# Side-chain choices in a minibinder against a Chloroflexota zinc ribbon protein

The target is a putative zinc ribbon domain-containing protein from Chloroflexota, possibly just one domain of it. Its binding site combines a largely hydrophobic helical surface with neighboring loops and a few polar and acidic groups.

Target sequence: MTSPAAPVCQSCAMPMTKTEEHGTQADGSVHDEYCTYCYQKGAFVTPDQTMESMADFISSMIPAEAIPEGSDAAATARQTLADLKRWQ

Starting minibinder, 64 residues: DIKELKKIVKEKMKEIIREKIKDIRRRGGGGNRETERLIIIIIISIAAKVEYLNKKLEELEEKQ

Folding the sequences together gives this model.
């Protein structure tokens, strides 16, 4: 099974199907692996963020009633983030 | 006033997330592992956009 047809942002997993969705390097050129919401002009938009702080933020945005009983949304978020290069 | 905008953005995004979860589960079936993983991936991408917007709001405040 191949990876998704479009590359996904290695910070937030967003598919990047259009050039304008890609982030930019310091010289303004397209970055192949990060999207514009995460990476601009050679730097992450939130450079101090850790996998743990990102997972906490993600958890704060999920309505409590949407989390299946007995599941751990923060752990699932951390596991998903760990597959992305930014958080490795 | 920037604090108010950040609050509105977060509340609006939580409403959008609630609706997206309902739609995804309706299409893929609740309790399906692939469906629940897709939900988390989508929330991660939304969270990144919220942080991007918050950062832009902070930059506007600093320029004033």
């Amino acid at each position: 099974m191949t990876s998704p047809a479009a590359p996904v942002c290695q910070s937030c997993a967003m598919p990047m199907t259009k050039t304008e969705e890609h982030g930019t390097q310091a010289d303004g050129s397209v970055h192949d692996e990060y999207c514009t919401y995460c990476y601009q002009k050679g730097a992450f938009v939130t450079p101090d963020q850790t996998m743990e702080s990102m997972a906490d933020f993600i958890s704060s945005m999920i309505p409590a009633e949407a989390i299946p009983e007995g599941s751990d949304a923060a752990a699932t978020a951390r596991q998903t983030l760990a597959d992305l290069k930014r958080w490795q | 006033d920037i604090k108010e905008l950040k609050k509105i953005v977060k509340e609006k995004m939580k409403e959008i997330i609630r609706e997206k979860i309902k739609d995804i589960r309706r299409r893929g079936g609740g309790g399906n592992r692939e469906t629940e993983r897709l939900i988390i991936i989508i929330i991660i991408s939304i969270a990144a956009k919220v942080e991007y917007l918050n950062k832009k709001l902070e930059e506007l405040e600093e320029k004033q």

The binder's first helix runs along the target from Ser60 to Ala66. Its second helix covers target Phe57, Ile58 and Thr76 and reaches the loops bearing Cys12 and Tyr37. Every structure and binding outcome here comes from computation, with nothing measured. Each variant is built on and compared with the baseline, meaning the best design so far.

## The first helix and the target's Met61 to Pro68 stretch

Lys14Met replaces a binder lysine that rests against target Met61. The substitution is predicted to be neutral and is not kept. Methionine touches the same residue, so the hydrocarbon part of lysine probably already supplies what this contact needs.

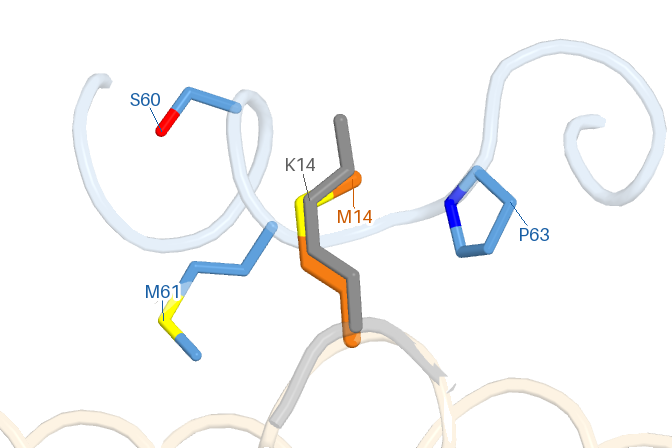
Lys14Met beside target Ser60, Met61 and Pro63, with the old side chain gray, the new one orange and target residues blue. Only one of the repeated predictions is pictured each time, with dashes for its possible hydrogen bonds; the text counts only contacts that most of the models share.

In Arg25Thr/Glu36Gly, the original arginine hydrogen-bonds to the backbone of target Ala66, while the glutamate, on the second helix, only grazes target Pro68. This variant is predicted to bind more weakly. Neither new residue holds a contact, and binder Val50 loses target Met61. The missing hydrogen bond is a plausible cause, but glycine may also loosen the helix.

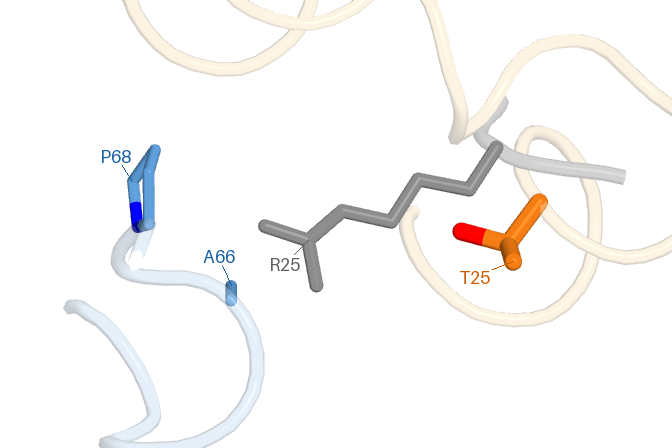
Arg25Thr near target Ala66 and Pro68.

Arg18Tyr changes a first-helix residue that lies against target Pro63 and forms a salt bridge with Glu65. Predicted binding is about the same, so arginine stays. Tyrosine contacts target Pro63, Glu65 and Ala66, and its broader packing may make up for the lost charge pair.

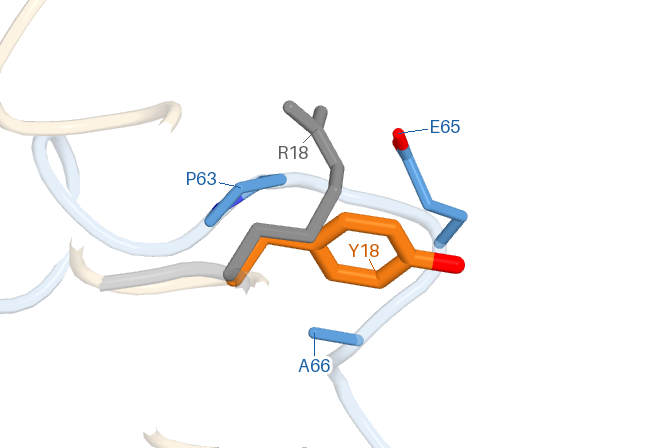
Arg18Tyr with target Pro63, Glu65 and Ala66.

## The second helix across the target's loops and helices

Tyr52Met/Lys55Leu alters two residues toward the end of the second helix, which touch target Tyr37 and Val45 respectively. The result is expected to be a weaker binder. Both replacements keep those partners, while binder Ile43 gains target Ile58 and binder Val50 loses target Met61. Methionine may be a poor stand-in for a ring against Tyr37, although the leucine could equally be responsible.

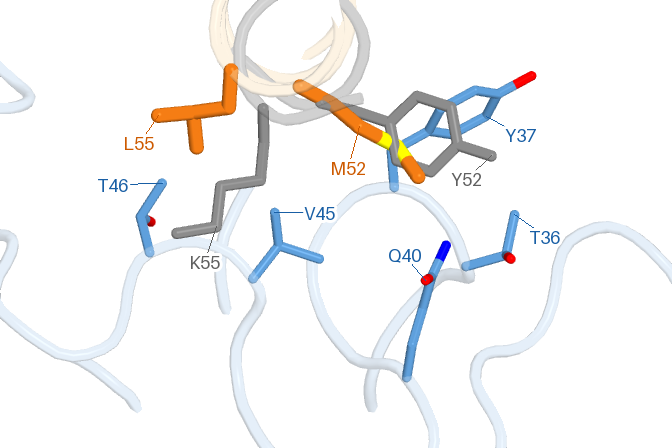
Tyr52Met/Lys55Leu among target Thr36, Tyr37, Gln40, Val45 and Thr46.

Ile44Ala/Glu51Met changes two more residues on this helix. Ile44 contacts target Cys12, Ile58, Thr80 and Leu81, while Glu51 lies against target Thr46 and Phe57 and hydrogen-bonds to Gln49. The pair is predicted to bind more tightly and becomes the baseline.

Ala44 touches only target Ile58, and Met51 nestles among target Thr46, Gln49, Met54 and Phe57. Elsewhere, binder Lys10 gains target Phe57, binder Ile43 gains target Ile58, and binder Val50 loses target Met61. Methionine probably suits this partly hydrophobic patch better than a carboxylate, which is costly to remove from water. Alanine may also relieve crowding, but neither substitution is tested alone.

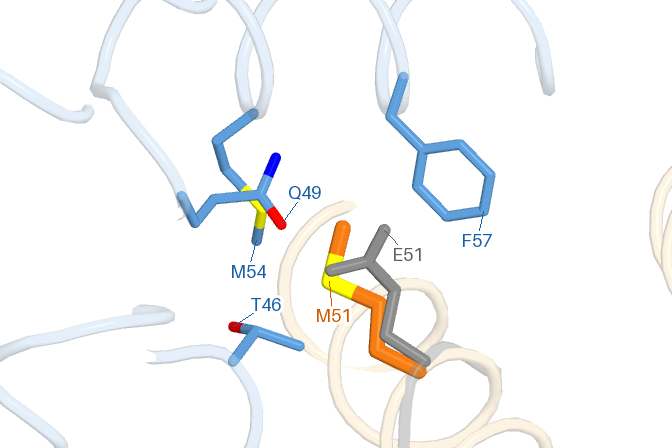
Glu51Met with target Thr46, Gln49, Met54 and Phe57.

One turn before position 44, Ile40Met replaces a side chain that sits against target Thr76, Ala77 and Thr80. It is predicted to stabilize the complex and is carried forward. Methionine has the same three partners, while binder Lys10 loses target Phe57 and binder Arg37 loses its salt bridge to target Asp83. These contacts do not explain the gain, though a flexible, unbranched chain may fit the surface more comfortably.

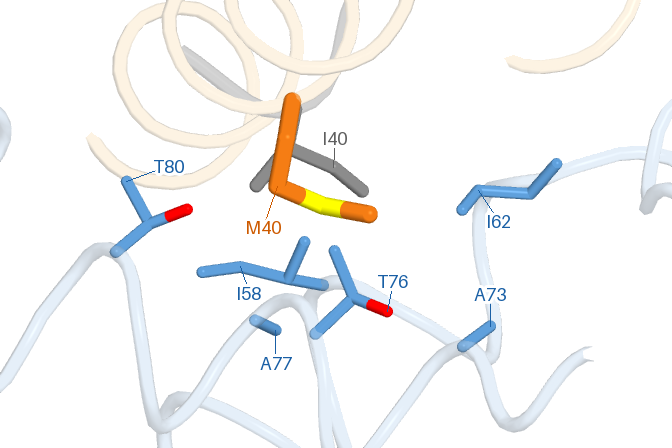
Ile40Met amid target Ile58, Ile62, Ala73, Thr76, Ala77 and Thr80.

## In and around the Met61 contact

Lys7Arg/Ile16Thr involves two first-helix residues with no lasting hold on the target. Predicted binding is essentially unchanged, as is the baseline. The replacements make no steady contact either, which probably explains the tolerance.

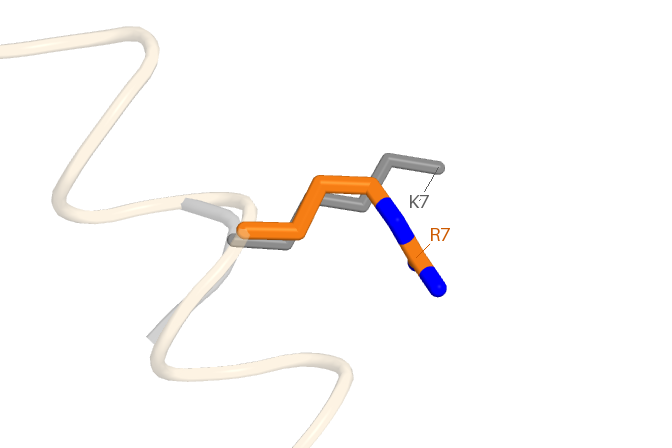
Lys7Arg, with no target residue close enough to show.

Ile17Phe puts an aromatic ring where isoleucine meets target Met61. The variant is predicted to bind worse. Phenylalanine still touches Met61, binder Lys14 picks up target Pro63, and binder Ser45 gains a backbone-to-backbone hydrogen bond with target Cys12. The added contacts leave the decline unexplained; perhaps the rigid ring fits this space less well.

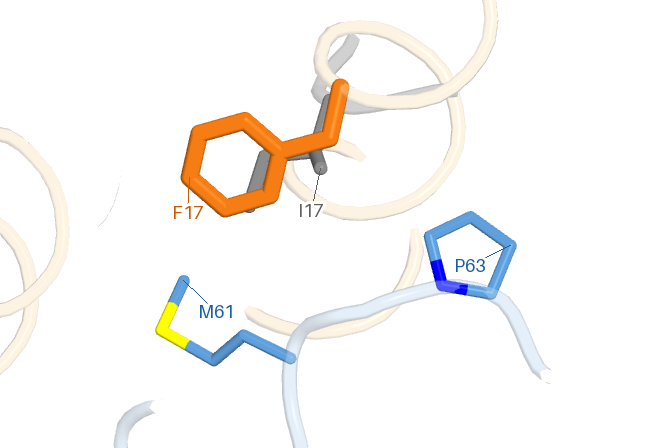
Ile17Phe next to target Met61 and Pro63.

Lys14Met returns on the current baseline, where the lysine still leans on target Met61. It is again predicted to be neutral and is set aside. Methionine preserves the contact, suggesting in a second background that the positive charge here is dispensable.

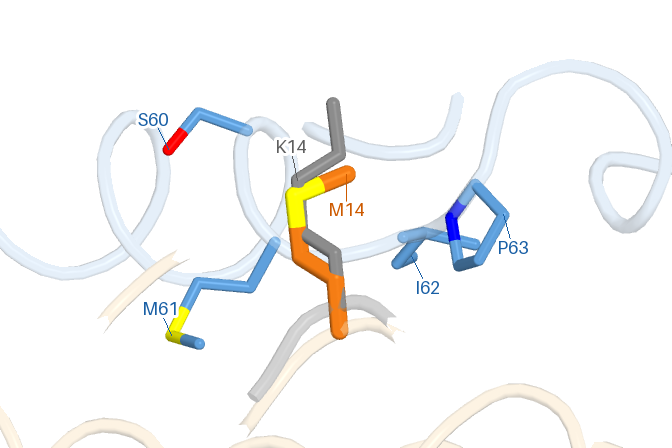
Lys14Met alongside target Ser60, Met61, Ile62 and Pro63.

On the second helix, Ile46Ser replaces a residue that just brushes target Met61. The complex is predicted to be about as stable as before, and isoleucine stays. Serine has no persistent contact, so the original touch probably contributes little.

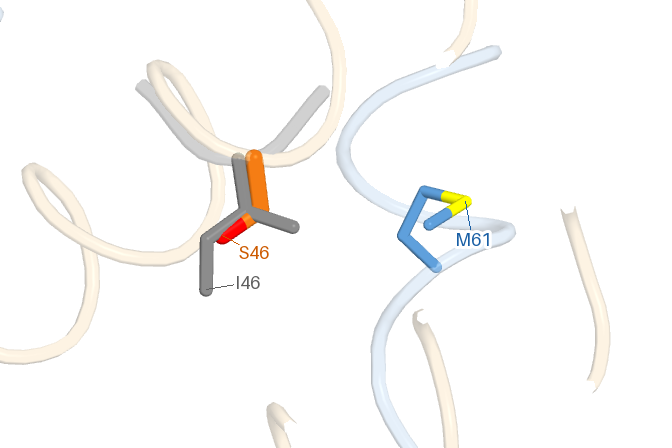
Ile46Ser near target Met61.

## The middle of the second helix

Asp1Asn/Lys49Glu pairs a change at the binder's N-terminus, which has no steady target partner, with a charge reversal at a residue lying against target Tyr37. The variant is expected to bind about equally well and is not adopted. Asn1 remains unengaged, Glu49 keeps the Tyr37 contact, and binder Tyr52 gains target Gln40. Position 49 seems to rely on its side-chain carbons more than its charge.

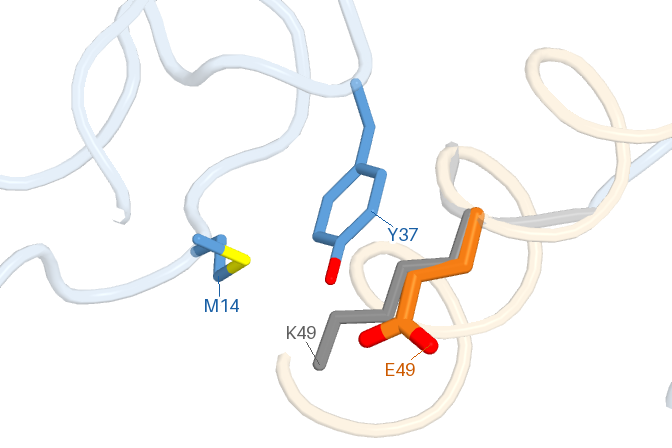
Lys49Glu with target Met14 and Tyr37.

Ile43Ala/Ala44Gly shortens two neighbors: Ile43 touches target Ile58 and Ile62, and Ala44 touches target Ile58. Together they are predicted to be deleterious. Ala43 retains only Ile62, and Gly44 scarcely reaches target Cys12 and Ile58. Binder Arg25, Ile39 and Met40 gain packing against target Ala66, Ile62 and Ala73 respectively, while binder Lys10 loses its packing against target Ser60. Thinner hydrophobic cover over Ile58 and glycine's low helix propensity could both contribute.

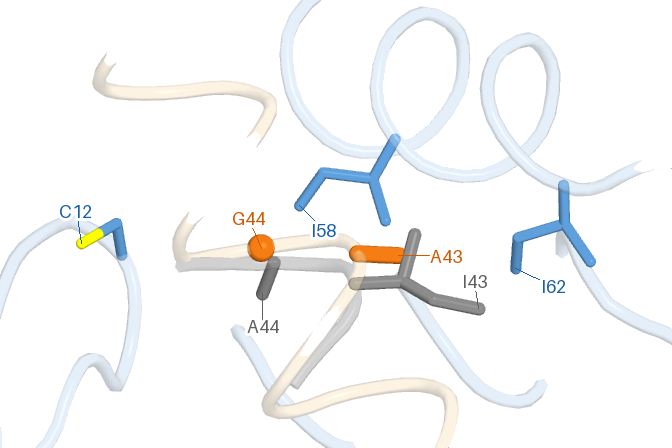
Ile43Ala/Ala44Gly facing target Cys12, Ile58 and Ile62.

Ser45Gln lengthens a side chain that contacts target Met14. No clear change in binding is predicted, so serine remains. Glutamine touches target Ala13 and Met14 and hydrogen-bonds to the Ala13 backbone. Meanwhile, binder Met40 gains target Ala73 and binder Ala44 loses target Ile58. The new bond may only repay the cost of ordering and desolvating a longer polar chain.

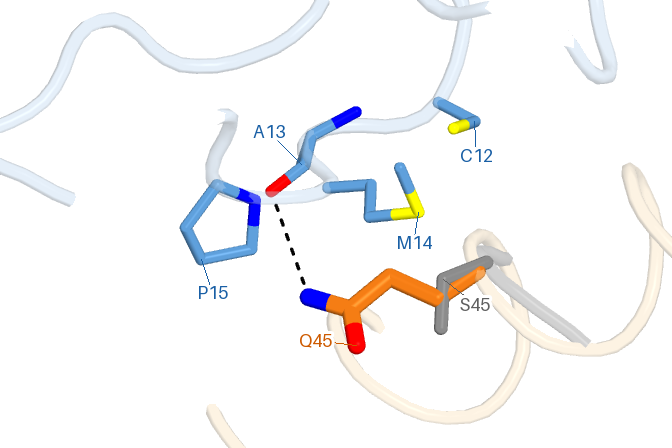
Ser45Gln beside target Cys12, Ala13, Met14 and Pro15.

## Along the target from Ser60 to Pro68

Met13Trp/Arg25Phe brings two aromatics into the first helix, where Met13 rests on target Met61 and Arg25 hydrogen-bonds to the backbone of target Ala66. This variant is predicted to bind far more weakly. Tryptophan makes only glancing contact with Met61, and phenylalanine finds no stable partner. Phenylalanine cannot donate the side-chain hydrogen bond and tryptophan may be too bulky to settle in, but their shares of the loss are unknown.

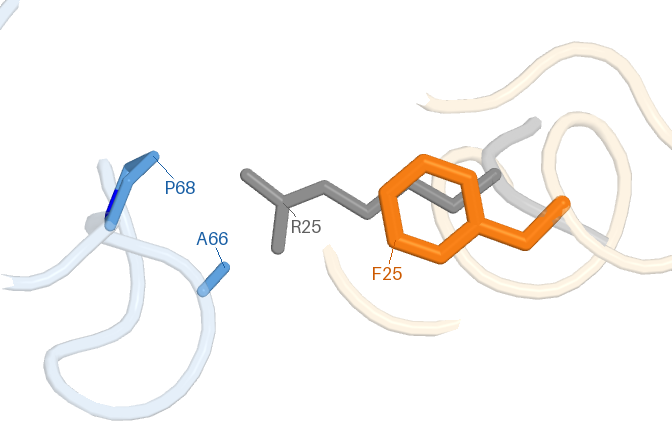
Arg25Phe near target Ala66 and Pro68.

Lys22Arg exchanges positive residues at a first-helix position without a regular target contact. The substitution is predicted to be neutral, leaving the baseline as it is. Arginine also stays clear of the target, so the interface probably sees little difference.

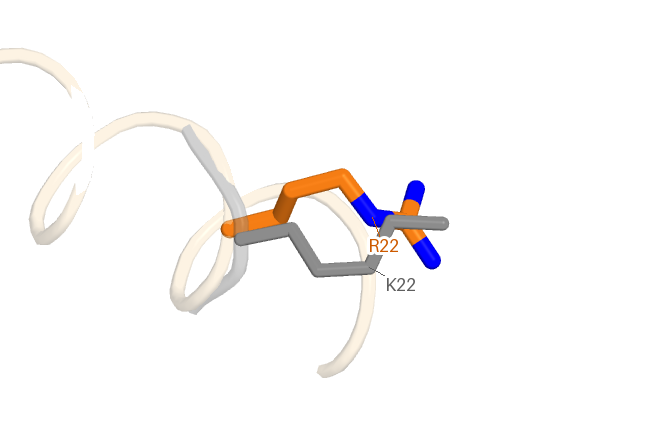
Lys22Arg, with no target residue within drawing range.

Arg18Pro revisits the arginine that touches target Pro63 and pairs with Glu65. It is predicted to destabilize the complex. Proline keeps Pro63 but not the salt bridge, and binder Lys10 loses both its hydrogen bond and its packing with target Ser60, although binder Arg37 regains target Asp83. Tyrosine gives up the same salt bridge without a predicted penalty in the starting design, so helix distortion or proline's smaller contact surface is the likelier cause.

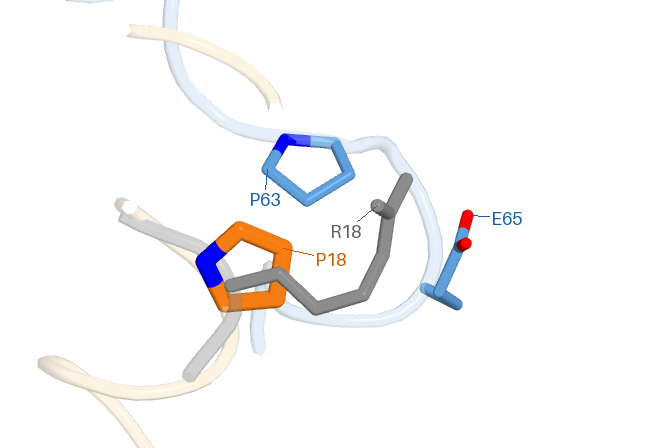
Arg18Pro with target Pro63 and Glu65.

In Lys10Val/Glu36Phe, the original lysine lies against target Ser60 and hydrogen-bonds to it, while the glutamate skims target Pro68. The outcome is expected to be a much weaker binder. Val10 makes no steady contact, whereas Phe36 reaches target Ile62, Ile67, Pro68, Ala73 and Thr76. Binder Ile21 gains target Pro63, and binder Arg25 moves its hydrogen bond from the backbone of target Ala66 to that of Glu65. Losing the Ser60 bond may be costly, or the ring may displace the target's loop. Either way, the added packing does not rescue the pair.

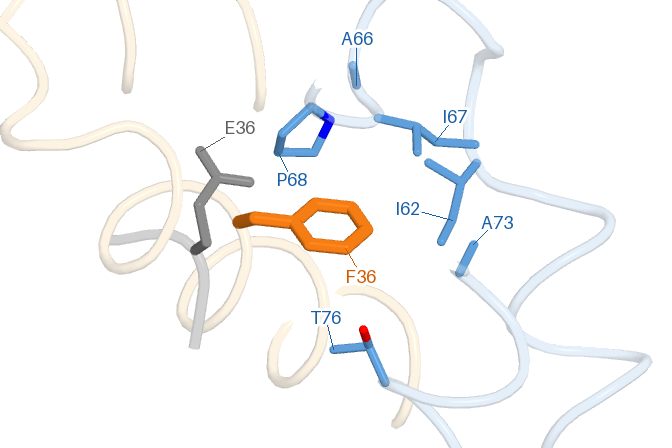
Glu36Phe among target Ile62, Ala66, Ile67, Pro68, Ala73 and Thr76.

Arg25Lys changes only the residue that hydrogen-bonds to the backbone of target Ala66. The variant is predicted to bind worse. Lysine holds no target contact, binder Ile17 gains target Pro63, and binder Lys10 loses its packing against target Ser60. Because the charge is conserved, arginine's reach and hydrogen-bonding geometry appear to be what matter, consistent with the threonine and phenylalanine variants.

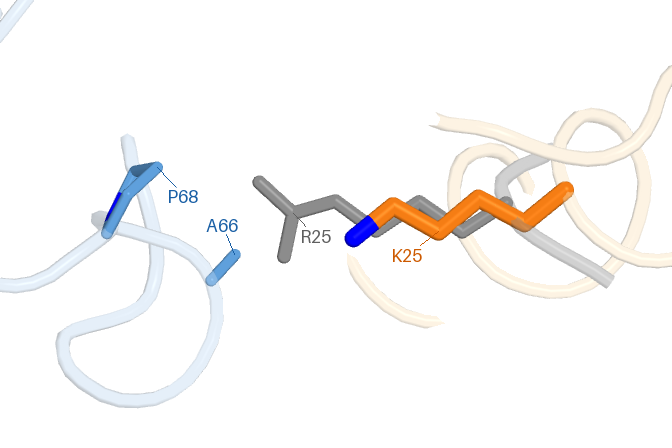
Arg25Lys near target Ala66 and Pro68.

## The interface as a whole

The best design is Ile40Met/Ile44Ala/Glu51Met. It is predicted to bind far better than the starting minibinder, and its interface is modelled with confidence.

Final sequence: DIKELKKIVKEKMKEIIREKIKDIRRRGGGGNRETERLIMIIIASIAAKVMYLNKKLEELEEKQ

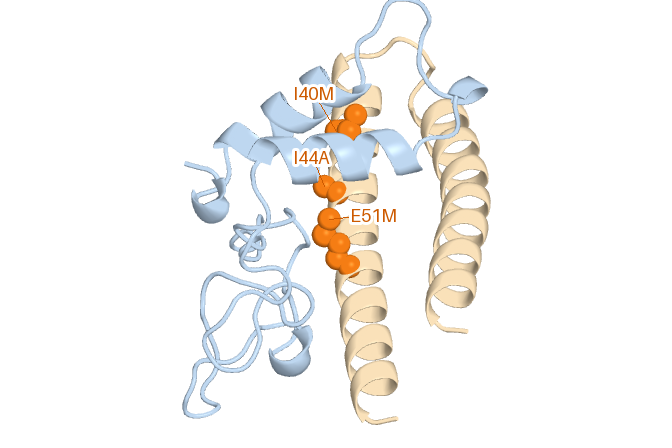
The final complex, with the target pale blue, the binder pale orange and the Ile40Met/Ile44Ala/Glu51Met side chains as orange spheres.

On the second helix, the predictions favor well-fitted hydrophobic side chains. Binder Met40 lies against target Thr76, Ala77 and Thr80, and is the one gain traced to a single substitution. Binder Met51, beside target Met54 and Phe57, is favored together with a small Ala44. Binder Ile43, Ala47 and Val50 complete the cover over target Phe57, Ile58, Met61 and Ile62. The binder's Tyr52 and Lys55, against target Tyr37 and Val45, are worth retaining, though that evidence comes from a paired change.

On the first helix, the predictions favor arginine at 25 for the backbone of target Ala66, isoleucine over phenylalanine at 17, and a helix-compatible residue such as arginine or tyrosine at 18. Paired substitutions also argue, less directly, for keeping binder Lys10 at target Ser60 and binder Met13 at target Met61. Binder positions 1, 7, 14, 16, 22, 45, 46 and 49 tolerate the replacements tried without a predicted gain.

The predictions discourage proline at 18, trimming positions 43 and 44 together to alanine and glycine, and aromatic rings at 13 or 17, with the case against 13 resting on a pair. They also caution against choosing a side chain just because it touches more of the target, since several variants add contacts and are predicted to bind no better, or worse.